Side-chain substitutions in a minibinder against a histidine phosphatase family protein

The target is a histidine phosphatase family protein.

Target sequence: MATRVLFLARHGEQDRPEAGTDTGLTGRGRRQATLLGERLRRTPLTAVHHGPLRRAAETAGLVAAALPGVPVYADETVGDHLPHDTAPAGLPPAYAGLLAGFDEPDRIDGPRRTAEAVARFAAPPADGDVRELVVTHAFLIAWLVRHALDAPERRWLGLNFHNGGLTVIRYSSGGPPTLIALNDVAHLPPDLRATGLPPPYTF

Starting binder sequence: MKIKEAKAKEIDGDKYLILEFEDVIVLIKSKDAEEKEEFAKALAKNVVEIPPDDLIDLFELMYEMFVNLI

Folding the sequences together gives this model.
């Protein structure tokens, strides 16, 4: 039966001169995106999708430069959405603090958008095999990995990803999804392997 | 401990975030003090508990996770 191979990439390093602004990539972020494109240039992708925020769109544009002829689509469902209204009770303080930063509209709209992304991408295709790249954010990648593994809903909180890192999931009707690769950074030299978290929380 | 009040303030040319808890006041020097004030108010509104042994370090981690996402 038909299979979907879903390639998930976290956007390159964002240039954040001020908190909360929708900005594009740093020079390092553009290098991360270019190297990802080189990694994927010989992969037969059928489409590229990207979230609407500038960091995701710019990453997708740089990747697509290595993929002539592959269509590129913006997709609101793969934006930077809170994927689940996870209860803070019983969570370590760091996660409780993270969740407190989101308001009620986020907790309603984010899961709805995330469920739409799941319906669109986290299933076998209707017709013929597809190999699709989605350029998105750590939250959605974490949720899609959690979903593929059928882990408890709150466990999306235990996943993080490098900027420009690659995660690959295969969907088929013959069984549960297969996590083929998780946060693969083989295309990135060590000095470009970052998550955005400060030094005590990097490796 | 729960944050009761948060205020960004400039002292001698440096920006500080002042966090008031029931039994202690904590000052955190930060050029992002105003953004951190807004985040701290969200923690207070949601009654987030912070263990007393690591108030500064945990607040800073919570903020960094929020602005950088997981």
């Amino acid at each position: 039966m038909a299979t979907r191979v879903l390639f998930l990439a976290r956007h390159g390093e964002q240039d954040r001169p001020e908190a909360g602004t929708d900005t594009g990539l740093t020079g390092r972020g553009r290098r991360q995106a270019t190297l990802l494109g080189e990694r994927l240039r010989r992969t037969p992708l059928t489409a590229v999708h990207h979230g609407p925020l500038r960091r995701a769109a710019e990453t997708a544009g740089l990747v697509a430069a290595a993929l002539p002829g592959v269509p590129v689509y913006a997709d609101e469902t793969v934006g930077d959405h809170l994927p689940h209204d996870t209860a803070p009770a019983g969570l370590p303080p760091a996660y409780a603090g993270l969740l407190a930063g989101f308001d009620e509209p986020d907790r309603i709209d984010g899961p709805r958008r995330t469920a739409e992304a799941v319906a669109r991408f986290a299933a076998p295709p209707a017709d013929g095999d597809v190999r699709e790249l989605v350029v998105t954010h750590a939250f959605l990648i974490a949720w899609l990995v959690r979903h593929a593994l059928d882990a408890p809903e709150r466990r999306w909180l235990g996943l993080n990803f490098h900027n420009g890192g690659l995660t690959v999931i295969r969907y088929s009707s013959g069984g549960p999804p297969t996590l083929i690769a998780l946060n693969d950074v083989a295309h990135l030299p060590p000095d470009l392997r970052a998550t955005g978290l400060p030094p005590p929380y990097t490796f | 401990m729960k944050i009761k009040e948060a205020k960004a303030k400039e002292i001698d040319g440096d920006k500080y975030l002042i966090l008031e808890f029931e039994d202690v006041i904590v000052l955190i020097k930060s050029k992002d003090a105003e953004e951190k004030e807004e985040f701290a108010k969200a923690l207070a509104k949601n009654v987030v508990e912070i263990p007393p042994d690591d108030l500064i370090d945990l607040f800073e981690l919570m903020y960094e996770m929020f602005v950088n996402l997981i």

All structures and binding effects described here are computed predictions, and experiments might show otherwise.

The first step is Asn68Lys, in the binder's second helix, and its predicted affinity is essentially unaltered. Asn68 forms hydrogen bonds with target Arg16 and the backbone of target Gly196. Lysine gives up both and rests against target Pro17, while the backbone hydrogen bond to target Arg10 persists. New contacts from binder Val67 to target Pro17 and Glu18 may offset the loss. The starting design remains the incumbent, the best design so far.

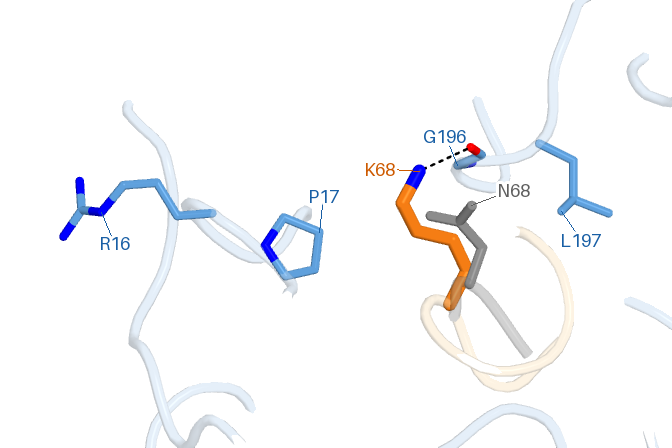
Asn68Lys beside target Arg16, Pro17, Gly196 and Leu197, with the old side chain gray, the new one orange and target residues blue. Only one of the repeated predictions is pictured each time, with dashes for its possible hydrogen bonds; a bond that most other predictions lack is treated as absent in the text.

The Glu64Met variant shows far poorer predicted binding. Glu64, in the second helix, only grazes target Leu197 and Pro198, yet with methionine there the binder cannot be placed reliably on the target. Such slight contacts do not explain so large a loss, and the incumbent keeps its glutamate.

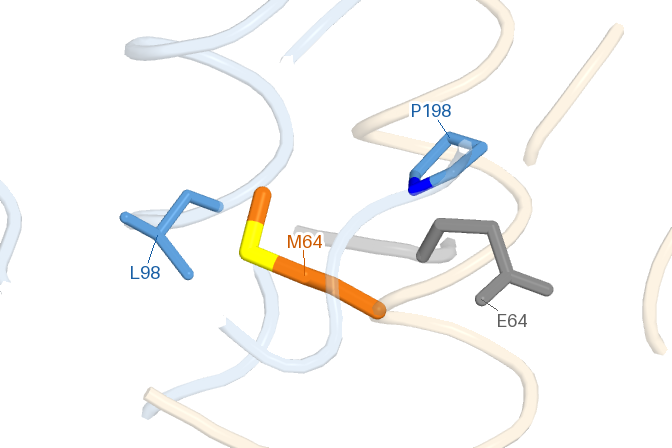
Glu64Met with target Leu98 and Pro198.

Taken on its own, Leu58Met appears to favor binding in the model. Leucine at this second-helix position hardly reaches target Pro93, whereas methionine lies against both Pro93 and Ala94. Its longer, unbranched side chain probably adapts more readily to these small nonpolar residues on a target helix. The variant becomes the incumbent.

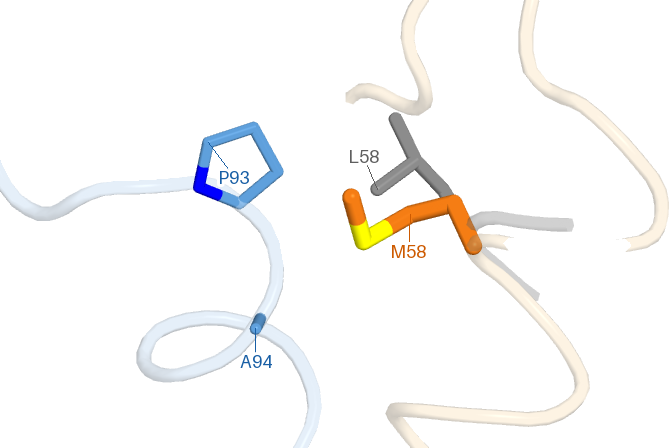
Leu58Met with target Pro93 and Ala94.

Predicted affinity at the next step, Val48Ile, is about the same. From a binder loop, valine skims target Ala96, Gly97 and Ala100, and the slightly larger isoleucine makes fuller contact with the two alanines. Elsewhere, binder Ile70 loses contact with target Asp80. The exchange brings no evident net benefit and is not carried forward.

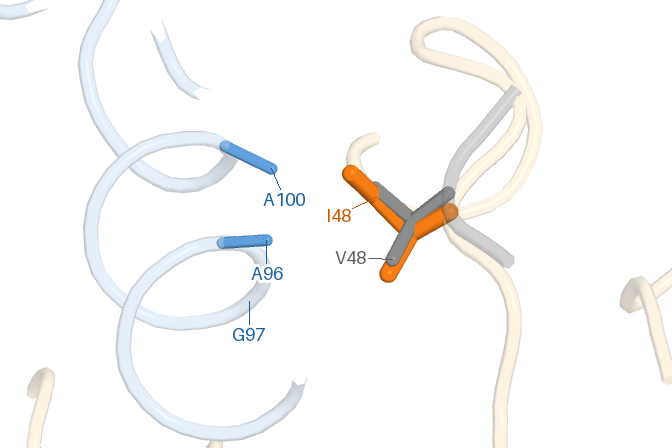
Val48Ile with target Ala96, Gly97 and Ala100.

The Leu43Arg variant shows much weaker computed binding. Leu43, in the binder's first helix, sits against target Gly97, where the absence of a side chain lets a nonpolar group approach the helical backbone. With arginine, no dependable bound arrangement emerges. A long, charged side chain is plausibly hard to accommodate at such close quarters, and leucine stays.

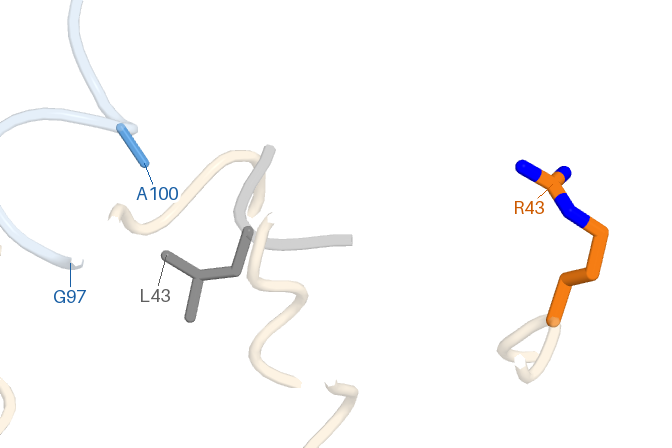
Leu43Arg laid onto the earlier design's pose, with target Gly97 and Ala100.

By itself, Ala42Lys is predicted to favor binding. Alanine in the first helix makes only marginal contact with target Ala100. Lysine extends to target Gly101, lies against it and forms a hydrogen bond with its backbone, a natural partner for an amino group. Binder Val67 also gains contact with target Pro17 and Glu18, although binder Asp32 comes near the like-charged Glu18 and binder Ile70 leaves target Asp80. The new hydrogen bond probably contributes to the gain, and Lys42 joins Met58 in the incumbent.

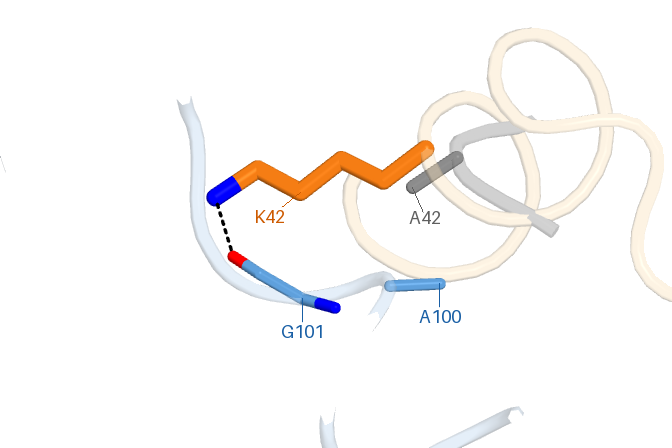
Ala42Lys with target Ala100 and Gly101.

For Asp32His, modelled affinity is effectively unaltered. Asp32, in a binder loop, touches target Glu18 and so brings two negative charges together. Histidine removes that pairing but also most of the contact. Perhaps the effects cancel, or the repulsion costs little. The incumbent retains aspartate.

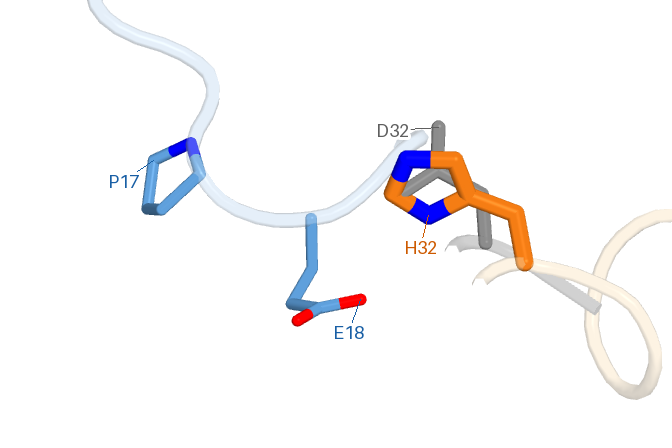
Asp32His with target Pro17 and Glu18.

The Tyr63Asn variant shows poorer predicted binding. Tyr63, in the second helix, only brushes target Glu18, and asparagine has no persistent target contact. Its neighbors shift, however: binder Met58, Met65 and Val67 lose target Ala94, Leu98 and Glu18 respectively, while binder Leu61, Met65 and Leu69 gain target Pro200, Tyr201 and Leu98. The aromatic ring may therefore help to seat its helix indirectly. Tyrosine is kept.

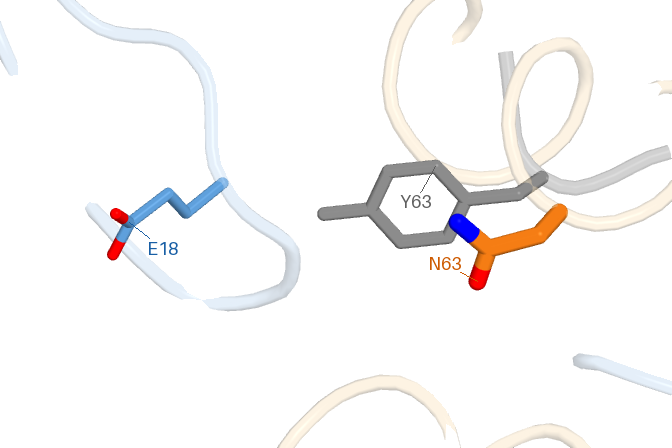
Tyr63Asn with target Glu18.

As a single substitution, Ile70Arg is expected to strengthen binding. The binder's terminal isoleucine contacts target Phe102 and Phe139 and makes a backbone hydrogen bond to target Arg55. Arginine preserves both aromatic contacts and adds a salt bridge with target Asp80, while its backbone now bonds to target Arg10 and His11. It seems to suit this mixed site by offering a hydrocarbon stem to the rings and a positive tip to the acid. Arg70 enters the incumbent.

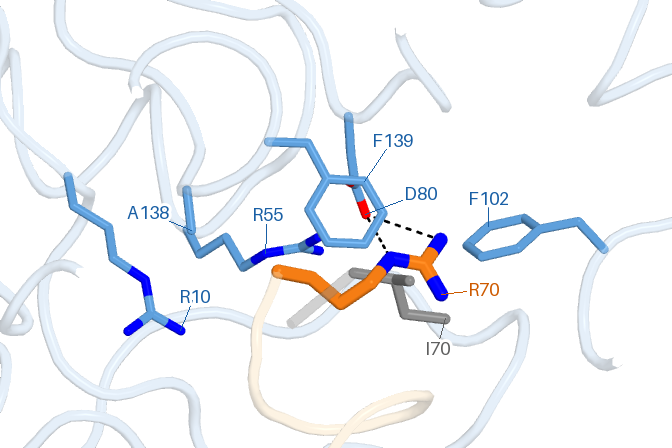
Ile70Arg with target Arg10, Arg55, Asp80, Phe102 and Phe139.

With Met58Tyr, predicted affinity is compromised. Methionine lies against target Pro93 and Ala94, but tyrosine holds no lasting contact with the target. Its rigid ring probably cannot settle where the flexible chain does. Together with the shorter reach of leucine, this suggests that the position rewards length and flexibility more than bulk. Met58 stays.

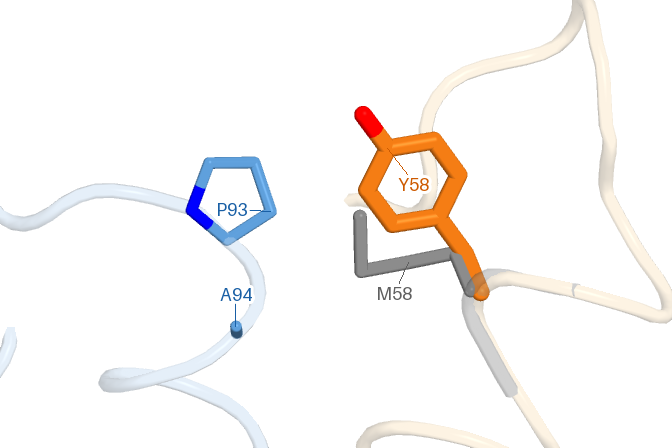
Met58Tyr with target Pro93 and Ala94.

The Val48Ile variant, now built on the newer incumbent, again shows about the same predicted binding. As before, isoleucine turns glancing contacts with target Ala96 and Ala100 into closer ones. Among other shifts, binder Asn68 gains a hydrogen bond to target Arg16 and binder Met62 loses target Ala94. A neutral result in both backgrounds suggests that the extra carbon matters little, and valine remains.

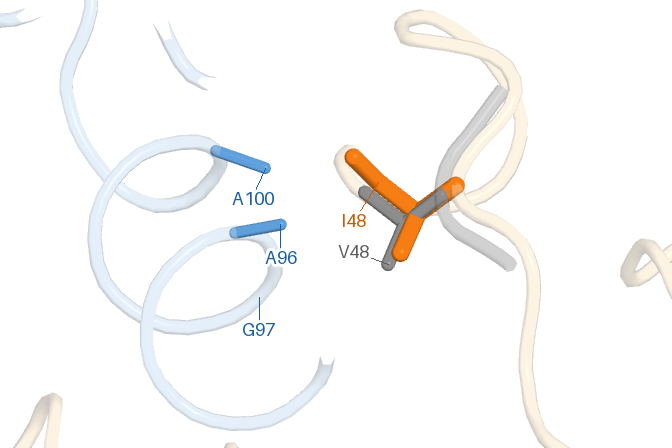
Val48Ile with target Ala96, Gly97 and Ala100.

Taken alone, Leu69Arg appears neutral for modelled binding. Leu69, in the binder's short tail, rests on target Leu197. Arginine instead contacts target Asn160 and forms hydrogen bonds with the backbone of target Leu157 and Leu159. Binder Val67 and Asn68 pick up target Ala19 and Pro17 respectively, while binder Met62 loses target Ala94. The new bonds may only repay the lost nonpolar contacts and the cost of drawing a charge partly out of water. The incumbent keeps leucine.

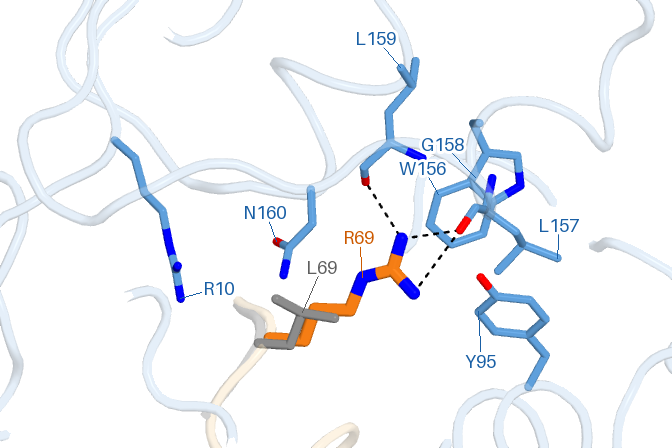
Leu69Arg with target Arg10, Tyr95, Leu157, Leu159 and Asn160.

Computed affinity for Arg70Glu is severely compromised. Glutamate keeps the backbone hydrogen bond to target Arg10 but loses the one to target His11, along with the contacts to target Phe102 and Phe139. It still touches target Asp80, so the salt bridge gives way to a pair of negative charges. Repulsion and the lost aromatic contacts, which both isoleucine and arginine supply, probably share the responsibility. Arg70 is retained.

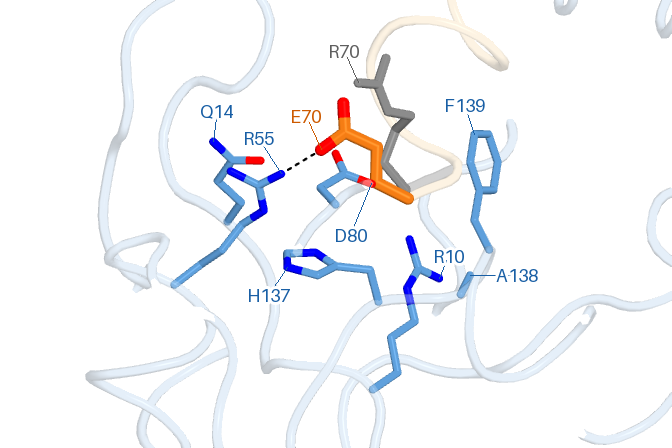
Arg70Glu with target Arg10, Arg55, Asp80, His137 and Phe139.

The Leu43Tyr variant shows far poorer binding in the model. Tyrosine contacts target Ala100 in place of Gly97, and binder Asn46 loses its own contact with Ala100. The ring may be too large for the space that leucine fills. Since arginine also fares badly here, the position seems to call for a nonpolar side chain of moderate size, and the incumbent is unchanged.

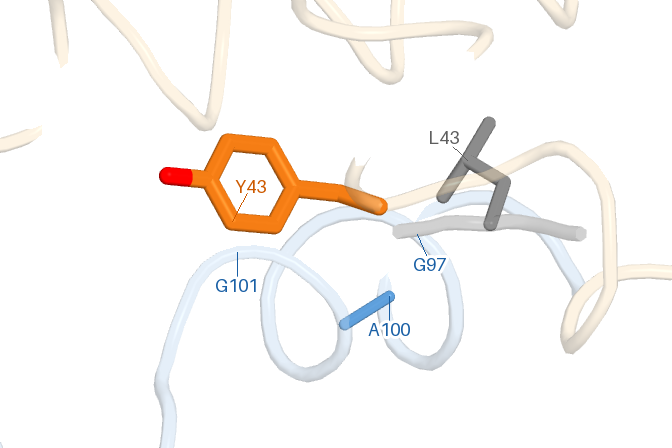
Leu43Tyr with target Gly97, Ala100 and Gly101.

On its own, Lys42Tyr is predicted to disfavor binding. Tyrosine only skirts target Ala100, Gly101 and Asp103, and the hydrogen bond to the Gly101 backbone disappears. Neither the small alanine nor the bulky tyrosine engages this part of the target helix closely, which suggests that lysine's advantage lies in a hydrogen-bond donor carried on a flexible chain. Lysine remains.

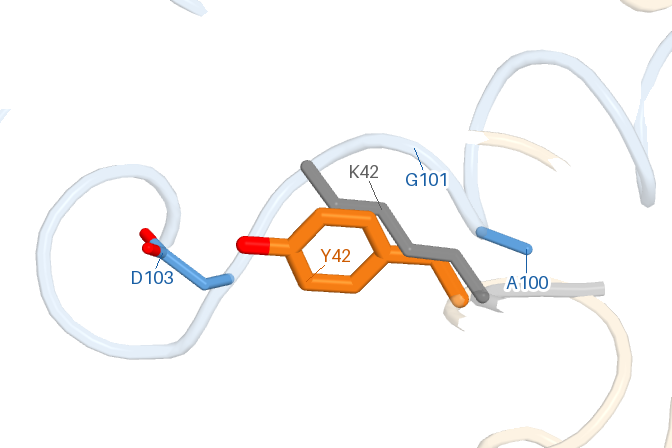
Lys42Tyr with target Ala100, Gly101 and Asp103.

At the Leu69Val step, predicted affinity is about level. Valine maintains the contact with target Leu197 and adds one with target Gly196. Binder Val67 trades target Pro17 and Glu18 for target Arg16, to which binder Asn68 also gains a hydrogen bond. With leucine, arginine and valine all faring similarly, this tail position appears tolerant. The substitution is not adopted.

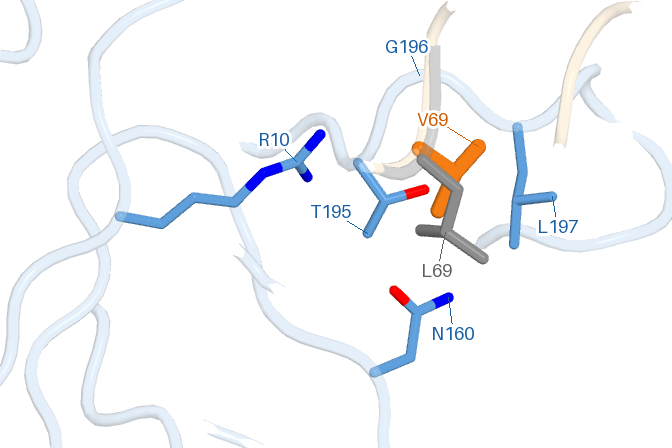
Leu69Val with target Arg10, Asn160, Thr195, Gly196 and Leu197.

The best design overall is Ala42Lys + Leu58Met + Ile70Arg. It is predicted to bind far better than the starting design, and its interface is modelled with confidence.

Final binder sequence: MKIKEAKAKEIDGDKYLILEFEDVIVLIKSKDAEEKEEFAKKLAKNVVEIPPDDLIDMFELMYEMFVNLR

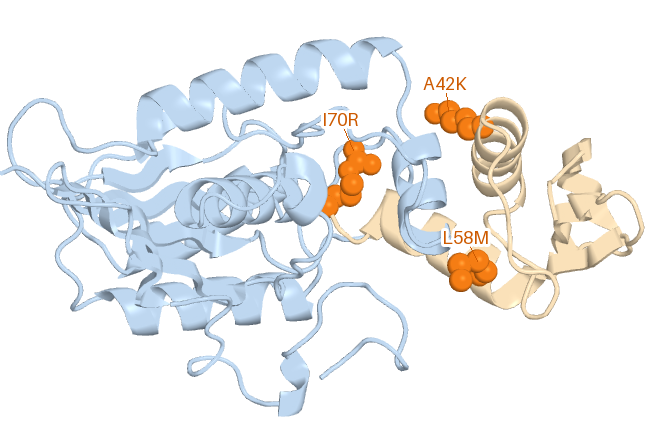
The final complex, with the target pale blue, the binder pale orange and the side chains of Ala42Lys + Leu58Met + Ile70Arg as orange spheres.

The predictions favor a binder that covers the helical stretch of the target from Pro93 to Gly101 with a largely nonpolar face. Binder Phe39 and Leu43 supply it from the first helix, and Met58, Leu61, Met62, Met65 and Phe66 from the second. Of these, only positions 43 and 58 are varied here: the former does best with a moderately sized nonpolar residue against target Gly97, the latter with a long, flexible one against target Pro93 and Ala94. The predictions also favor two basic residues, a lysine at binder position 42 that bonds to the backbone of target Gly101, and an arginine at position 70 that pairs with target Asp80 while lying against target Phe102 and Phe139. Binder positions 32, 48, 68 and 69 accept the substitutions tried with little predicted effect. The changes to avoid, on the same computed evidence, are an acid at position 70, arginine or tyrosine at 43, and tyrosine at 42 or 58. Binder Tyr63 and Glu64 are also best retained, since the replacements tried weaken predicted binding even though both residues make little direct contact with the target.